# Fitting a nanobody to a DUF3717 domain

The site on this DUF3717 domain-containing protein mixes nonpolar side chains with charged and hydroxyl-bearing ones, across helices and a loop. Burying nonpolar surface is generally favorable, whereas stripping water from a polar group is costly unless it finds a partner. How should a binder divide its surface between these demands?

The target sequence: MSEISIHELEAAINFWRARSPSSGDELVLCKEASALSKPYALMIVQRQHTLSPDRLDGIAKLAWQSYVHLKNSL

The starting nanobody: EVKLVESGGGLVQPGGSLRLSCAASGFTVSSADWGWYRQTPGKQRDLVADIDSGGSTDYGDSVKGRFTISRDNTKNTVYLQMNSLKPEDTAVYYCAAMRFDGPIRLYWGQGTQVTVSS

Predicted structure:
């Protein structure tokens, strides 16, 4: 299983936060950032440095998978 | 200037109820994502409940159906209503706010003790 570092998760959150600050779609992308911030907060509170992708579900899982796909397509 | 103050903890018998409060100052309660976490000695803090800025909620499996997170924008306060309490719910409960004002920042309260004992 490939682990997600806390830094990679923060980067994914910031990726979604930055998606088109000049676009009217920022609220939709804020949903993805908000969903990813939940496991991010948990990692901080538990002092965890990595997270299994299998621990993500719902919107957070989709937001992570889409981020990885889009990052690899750039 | 950001301050979170938890209250409402205490001693309660099994099956009882408590409402925890997290009063926020220095920002509006609707501008952040919120969570309640709990910790017993020697264990990690675990998610109890969260609510995002849009009002969507989520719960830990062990509390689902018994606990409710909510917020009151007029009182700038986030709540955790805890019903059907069990001894296993005994822990220090912390509220936390995730703000997106510039860099991502997580803020904590001091914690409030909940003890469920017969």
């Amino acid at each position: 299983m490939s682990e997600i570092s806390i830094h990679e998760l923060e980067a994914a959150i910031n990726f979604w936060r930055a998606r088109s600050p000049s676009s009217g779609d920022e609220l939709v992308l804020c949903k993805e950032a908000s969903a990813l911030s939940k496991p991010y907060a948990l990692m901080i509170v538990q002092r965890q440095h990595t997270l299994s992708p299998d621990r993500l579900d719902g919107i957070a899982k989709l937001a992570w998978q889409s981020y990885v796909h889009l990052k690899n397509s750039l | 200037e950001v301050k979170l103050v938890e209250s409402g903890g205490g001693l309660v018998q099994p099956g009882g109820s408590l409402r925890l409060s997290c009063a926020a100052s220095g920002f509006t309660v609707s501008s952040a994502d919120w969570g309640w976490y709990r910790q017993t000695p020697g264990k990690q803090r675990d998610l109890v409940a969260d609510i995002d800025s849009g009002g969507s909620t989520d719960y830990g499996d062990s509390v689902k159906g018994r606990f409710t997170i909510s917020r009151d924008n007029t009182k700038n306060t986030v709540y955790l209503q805890m019903n059907s309490l069990k001894p296993e719910d005994t822990a220090v409960y912390y509220c936390a706010a995730m703000r997106f004002d510039g860099p991502i920042r997580l803020y904590w309260g001091q914690g409030t003790q909940v003890t469920v004992s017969s």

All structures and binding effects here, however plausible, are computed rather than measured. Numbering runs sequentially along each chain, without an antibody scheme. Each mutant is compared with its parent, the best design so far.

## CDR3 and its neighbors on the target helices

Is D33S + D52N + M98I + I104Y deleterious to binding? In the parent, D33 hydrogen-bonds to target S34 and S37, and D52 grazes S34. In CDR3, M98 rests on target Y40 and A41, and I104 on target I13, R17 and Y40.

Yes, it is predicted to be severely deleterious, and the parent stays. The mutant cannot be placed reliably on the target. Tyrosine may be too bulky at 104, but any of the four changes could be responsible.

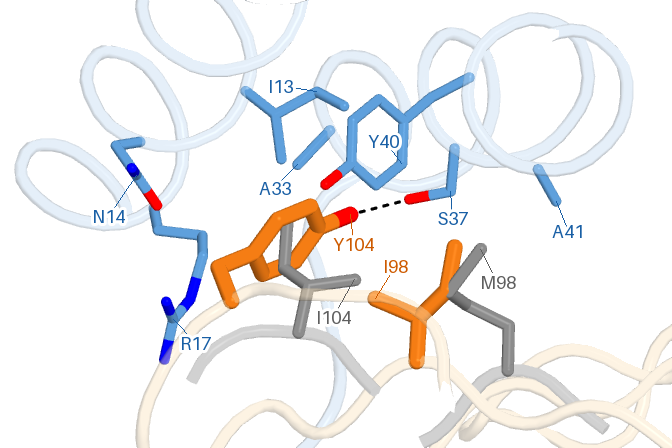
Binder changes I104Y and M98I near target I13, R17, Y40 and A41, with old side chains gray, new ones orange and target residues blue. Only one of the repeated predictions is pictured each time, with dashes for its possible hydrogen bonds; the text follows the consensus of the predictions, so the two can differ.

Does I104Q + L106D make the binder stick better? Binder I104 lies against target I13, R17 and Y40, while binder L106 covers target I44.

No, predicted binding is much worse, and the mutant is dropped. No dependable model of the complex emerges. An amide and a carboxylate would probably lose water against these largely nonpolar surfaces and gain little in return.

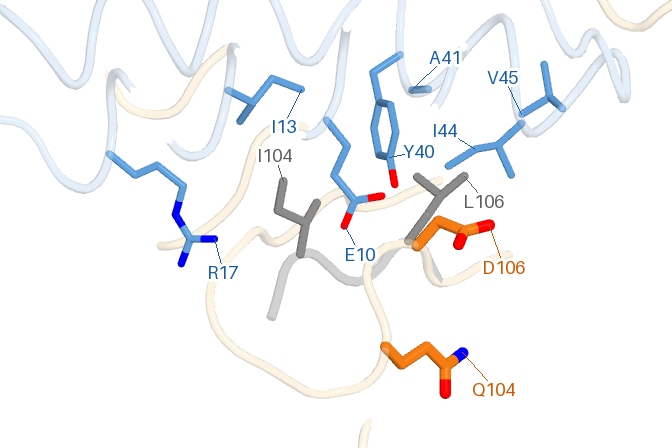
I104Q and L106D laid onto the parent's pose, near target I13, R17, Y40 and I44.

Is binding lower or higher after D33Q + D50Y + D52L + F100E? Binder D33 bonds to target S34 and S37, D50 forms a salt bridge with target K38, and D52 skims target S34. Binder F100 leans on target R17 and S37, with a backbone hydrogen bond to R17.

Lower, by prediction, so the parent stays. Q33 keeps both serine bonds, Y50 hydrogen-bonds to target S37 and the K38 backbone, and L52 meets target A35. However, the salt bridge is gone and E100 makes only glancing contacts. Those losses plausibly outweigh the gains.

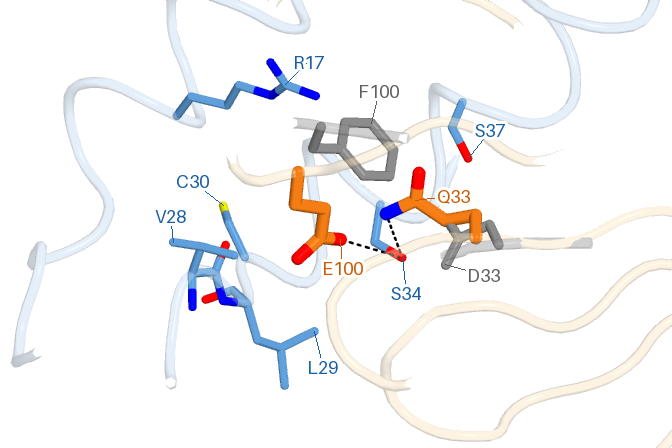
F100E and D33Q with target R17, L29, S34 and S37.

How does D50Q + D52N + G102D + I104N alter recognition of the target? Binder D50 pairs with target K38, and D52 grazes target S34. The backbone of binder G102 bonds to target R17, and I104 contacts target I13, R17 and Y40.

Predicted recognition worsens sharply, and nothing is kept. With no trustworthy placement, the cause is uncertain, though a lost salt bridge and a polar residue at 104 are reasonable suspects.

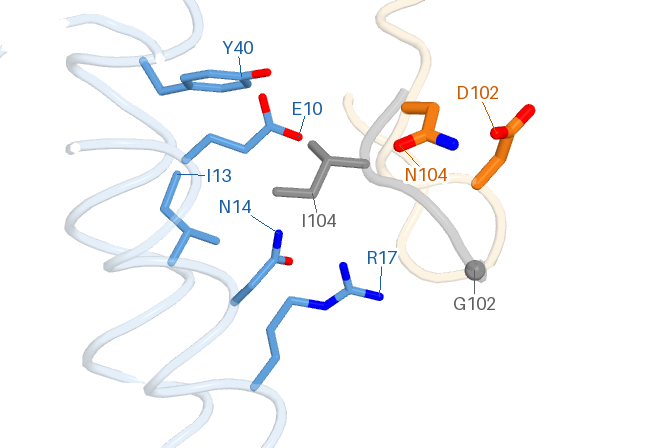
I104N and G102D superimposed on the parent's pose, beside target I13, R17 and Y40.

Does D58N + G102H + P103E + L106A do anything to binding? Binder D58 and P103 lightly touch target K38 and R17, respectively. Binder G102 has its backbone bond to R17, and L106 sits on target I44.

Yes, it weakens predicted binding, and the parent stands. The mutant's position on the target is unclear. Alanine may be too short to cover I44, but its effect cannot be separated from the others.

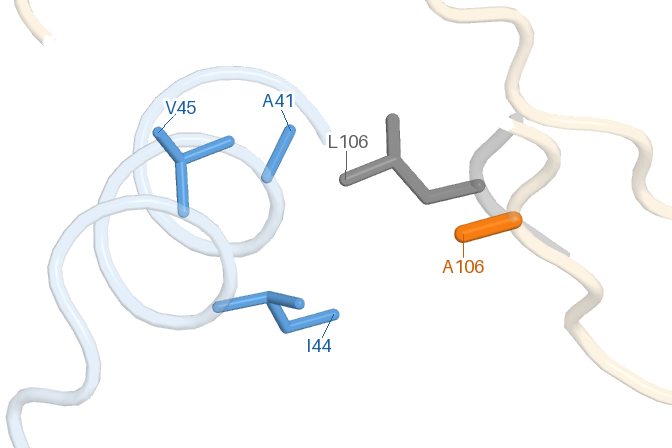
L106A beside target A41, I44 and V45.

Is D50E + I104R harmful to binding? It replaces the binder aspartate paired with target K38 and the isoleucine lying on target I13, R17 and Y40.

Yes, the computed harm is large, and the mutant is set aside without a reliable structure. Glutamate preserves the charge at 50, so suspicion falls more on R104, which would bring positive charge close to target R17.

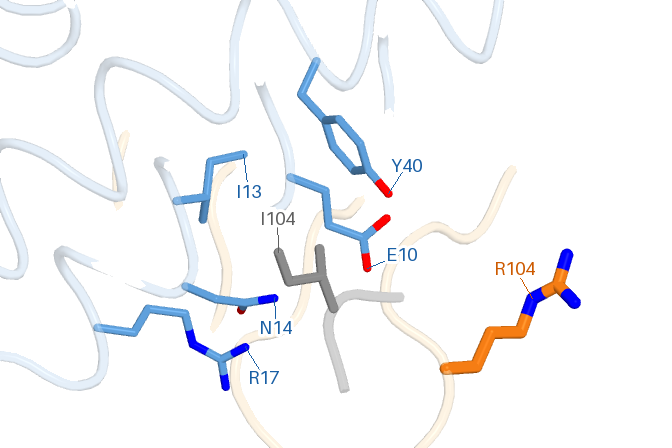
I104R placed on the parent's pose, among target E10, I13, R17 and Y40.

## Around target K38 and the preceding loop

Would D58E give a tighter hold? In the parent, this CDR2 aspartate only just reaches target K38.

No, predicted binding stays roughly where it was, and D58 is retained. The longer E58 does form a salt bridge with K38. Its benefit may be offset by the cost of desolvating and ordering the side chains.

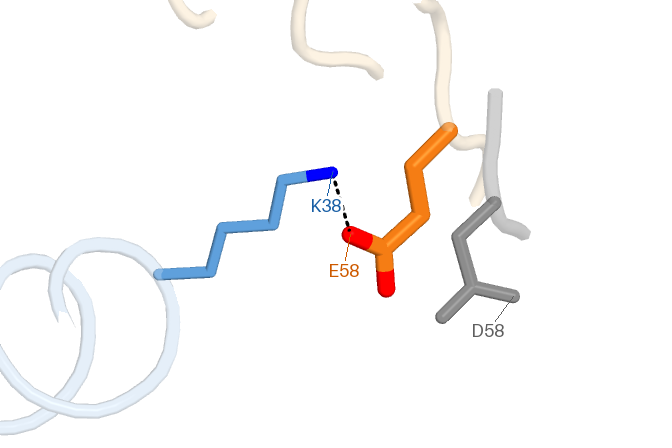
D58E next to target K38.

Does binding rise or fall with G54R + M98L? Binder G54, in CDR2, has no consistent target contact, while M98 lies on target Y40 and A41.

Predicted binding rises, and this mutant becomes the parent. R54 lies along target V28 and K31 and hydrogen-bonds to the backbone of target L29. L98 contacts target S37 and Y40, while binder F100 leaves S37. Extending the interface onto the loop is an appealing explanation, although either change could supply the gain.

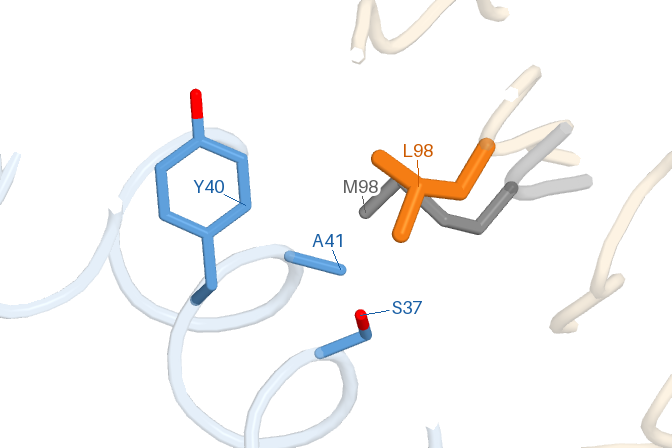
M98L with target S37, Y40 and A41.

What happens to recognition with L98Y + F100W + D101L + I104K? In this parent, L98 touches target S37 and Y40, and I104 touches target E10 and I13. Binder F100 bonds through its backbone to target R17 and rests on target L27, V28 and L29; binder D101 also meets L27.

Recognition is predicted to deteriorate greatly, so the parent is unchanged. No convincing arrangement of the complex is found. Two enlarged side chains may crowd the interface, and lysine may suit the surface of I13 poorly.

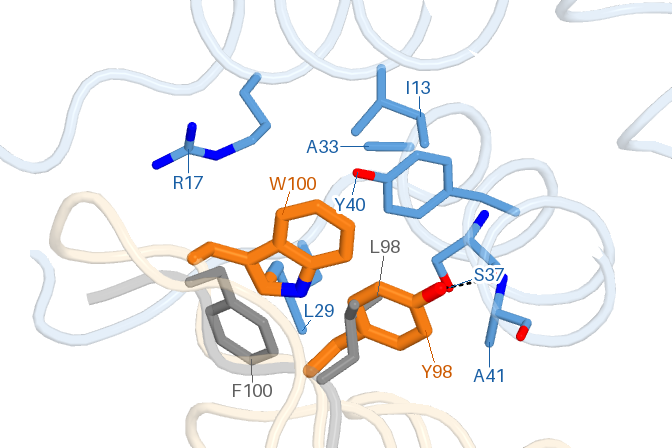
F100W and L98Y near target R17, L29, S37 and Y40.

Does D33L affect binding at all? This CDR1 aspartate currently hydrogen-bonds to target S34.

Yes, it strengthens predicted binding and is carried forward. L33 gives up the hydrogen bond and nestles against target S37 and K38. Binder D52 gains contact with K38 and binder R54 with S34, though a few packing contacts elsewhere lapse. The single change earns the credit, perhaps because leucine is cheaper to bury than aspartate and lysine offers a long hydrocarbon stem to pack against.

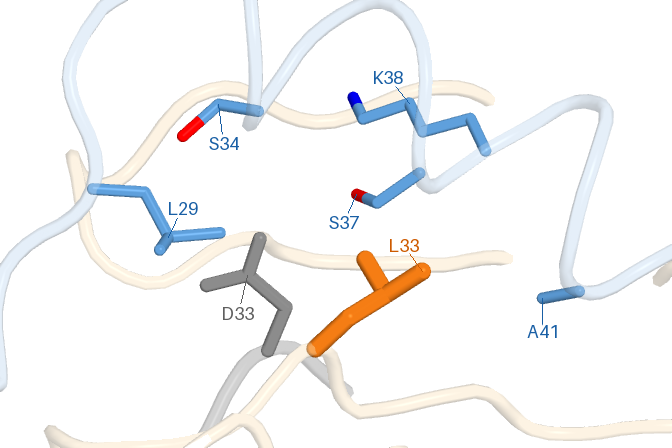
D33L beside target S34, S37 and K38.

Is S53T + D101T deleterious? Binder S53 hydrogen-bonds to the backbone of target L29, and binder D101 now just brushes target R17.

No, it is predicted to be neutral, and the parent stays. T53 keeps the bond and adds contact with L29, while T101 reaches target L27. These small additions apparently count for little.

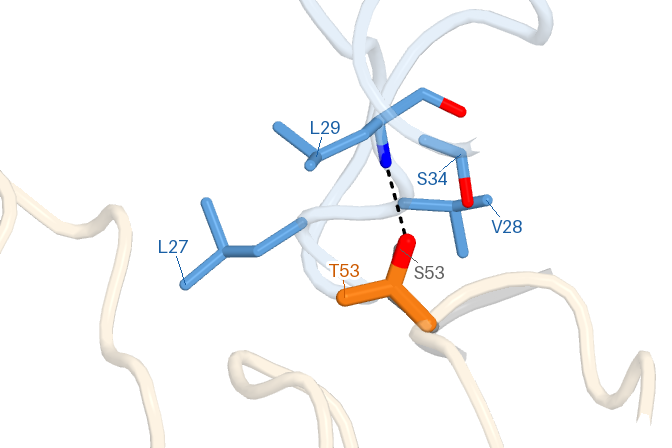
S53T alongside target L27, V28, L29 and S34.

Does D101T alone make the binder stick better? The aspartate being replaced has only that faint contact with target R17.

No, computed binding hardly moves, and D101 remains. T101 likewise only grazes R17, which suggests that this side chain contributes little in this parent.

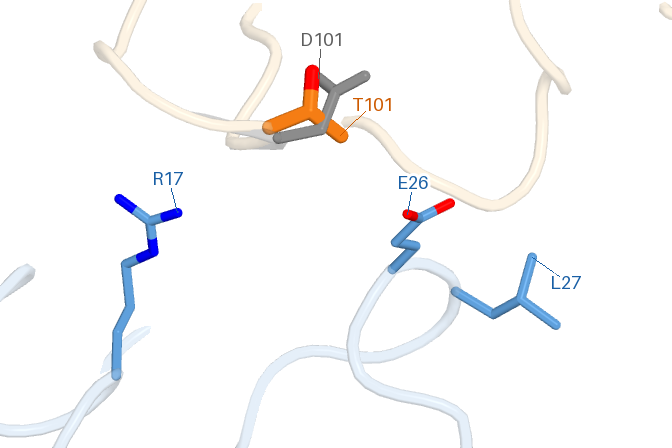
D101T near target R17, E26 and L27.

## Across the face, from target I13 to K38

Is binding lower or higher after W34M + S53T + G102D + I104L? Binder W34 makes no lasting target contact, and S53 bonds to the target L29 backbone. Binder G102 bonds through its own backbone to target R17, and I104 rests on target I13 and Y40.

Higher, in the prediction, and all four changes enter the parent. L104 keeps both contacts and adds target E10, T53 preserves its bond, and neither M34 nor D102 steadily engages the target. Binder D101 now makes a backbone bond to R17, and binder D52 gains a salt bridge with target K38. A subtle resettling of the loops may explain the gain, which no one change can claim.

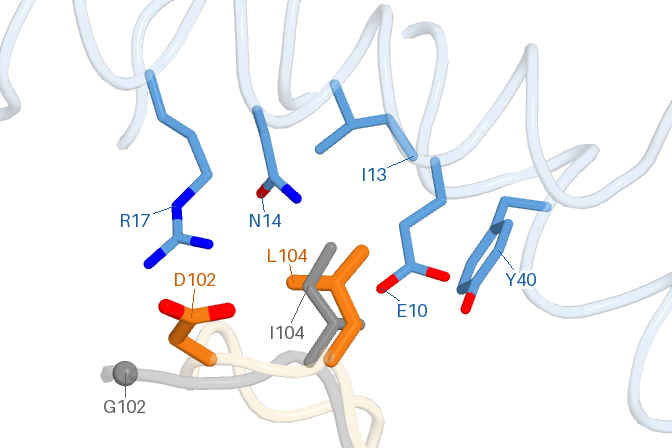
I104L and G102D with target E10, I13, R17 and Y40.

How does S30M + D52E + L98Y + L104F alter recognition? Binder S30 has no regular target partner, while D52 hydrogen-bonds to target S34 and forms a salt bridge with target K38. Binder L98 covers target S37 and Y40, and L104 covers target E10, I13 and Y40.

Modelled recognition becomes much worse, and the mutant is discarded. Both aromatic rings touch the target, with Y98 reaching target I44 and F104 reaching target R17, while M30 stays unengaged. Yet E52 lacks the salt bridge, binder R54 and D101 lose their hydrogen bonds, and binder L106 leaves I44. The larger rings may push neighboring contacts out of register.

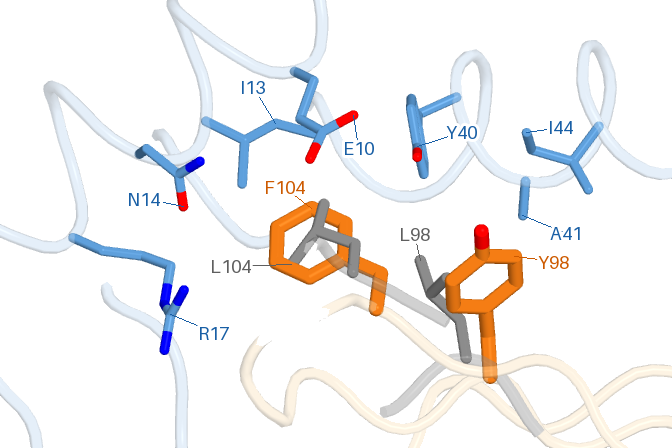
L104F and L98Y among target I13, R17, Y40 and I44.

Does D52L by itself do anything to binding? The parent's aspartate bonds to target S34 and both touches and pairs its charge with target K38.

Yes, it greatly weakens predicted binding, so D52 stays. Leucine still lies against K38 but can make neither polar interaction. Binder T53 picks up a bond to S34, while binder S56 loses its backbone bond to K38. Packing alone apparently cannot replace the carboxylate here.

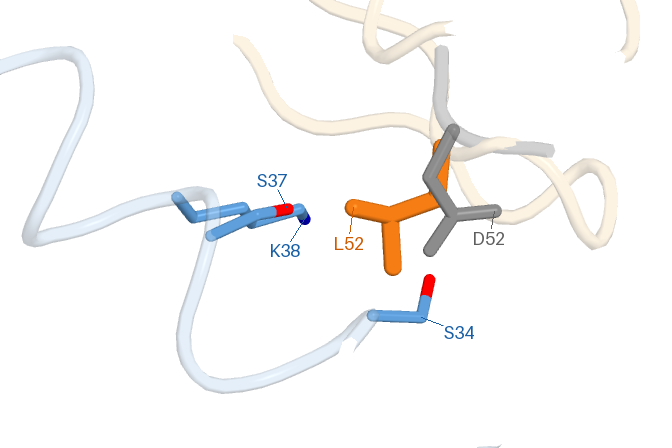
D52L beside target S34, S37 and K38.

Is L33E + D52N + R54G + D101E deleterious? Binder L33 rests on target S37 and K38, and D52 engages target S34 and K38. Binder R54 contacts target L29, K31 and S34, and D101 has a backbone bond to target R17.

Yes, the predicted loss is large, and the parent is kept. E33 touches S37 and bonds to the K38 backbone, and E101 retains the bond to R17. However, N52 merely touches S34, G54 has no stable contact, and the salt bridges from binder positions 50 and 52 both vanish. Loosening the hold on both K38 and the loop is the likely cause.

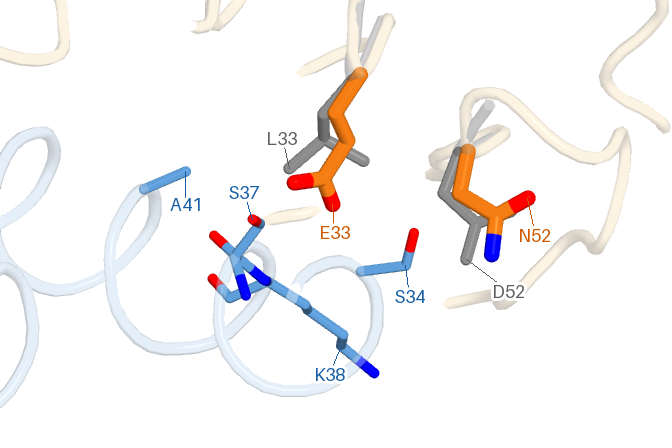
L33E and D52N near target S34, S37, K38 and A41.

## The whole interface

The best design carries D33L + W34M + S53T + G54R + M98L + G102D + I104L. Its interface is confidently modelled, and it is predicted to bind far better than the starting nanobody.

Its sequence: EVKLVESGGGLVQPGGSLRLSCAASGFTVSSALMGWYRQTPGKQRDLVADIDTRGSTDYGDSVKGRFTISRDNTKNTVYLQMNSLKPEDTAVYYCAALRFDDPLRLYWGQGTQVTVSS

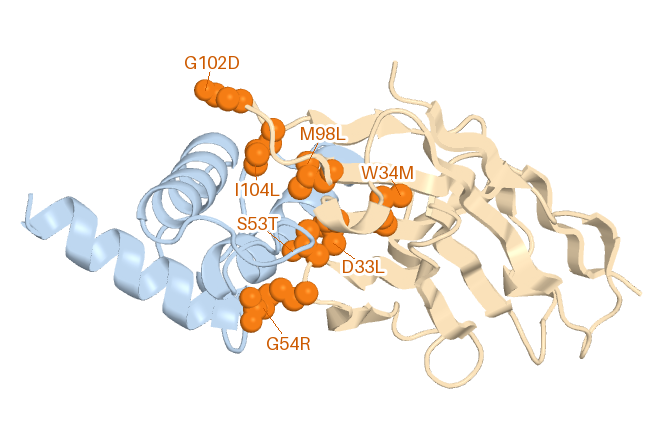
The whole final complex, with the target pale blue, the binder pale orange and side chains that differ from the start as orange spheres.

What does this target want from a binder? Around target K38, the predictions favor leucine at binder position 33 beside carboxylates at 50, 52 and 58. Single changes support L33 and D52 most directly, while 58 accepts either acid. Binder T53 and R54 bond to the target loop at L29, and the backbones of binder F100 and D101 hold target R17.

Over target I13, Y40 and I44, the predictions favor medium-sized aliphatic side chains, here binder L98, L104 and L106. Framework Y37 and W108 cover target V45, and framework residues 44 to 46 meet target Q46, though these positions are untested.

The predictions argue against losing the carboxylate at 52, placing aromatic rings at 98 or 104, and putting polar or charged side chains at 104 or 106. The last two cautions are less certain, since they rest on mutants with several changes.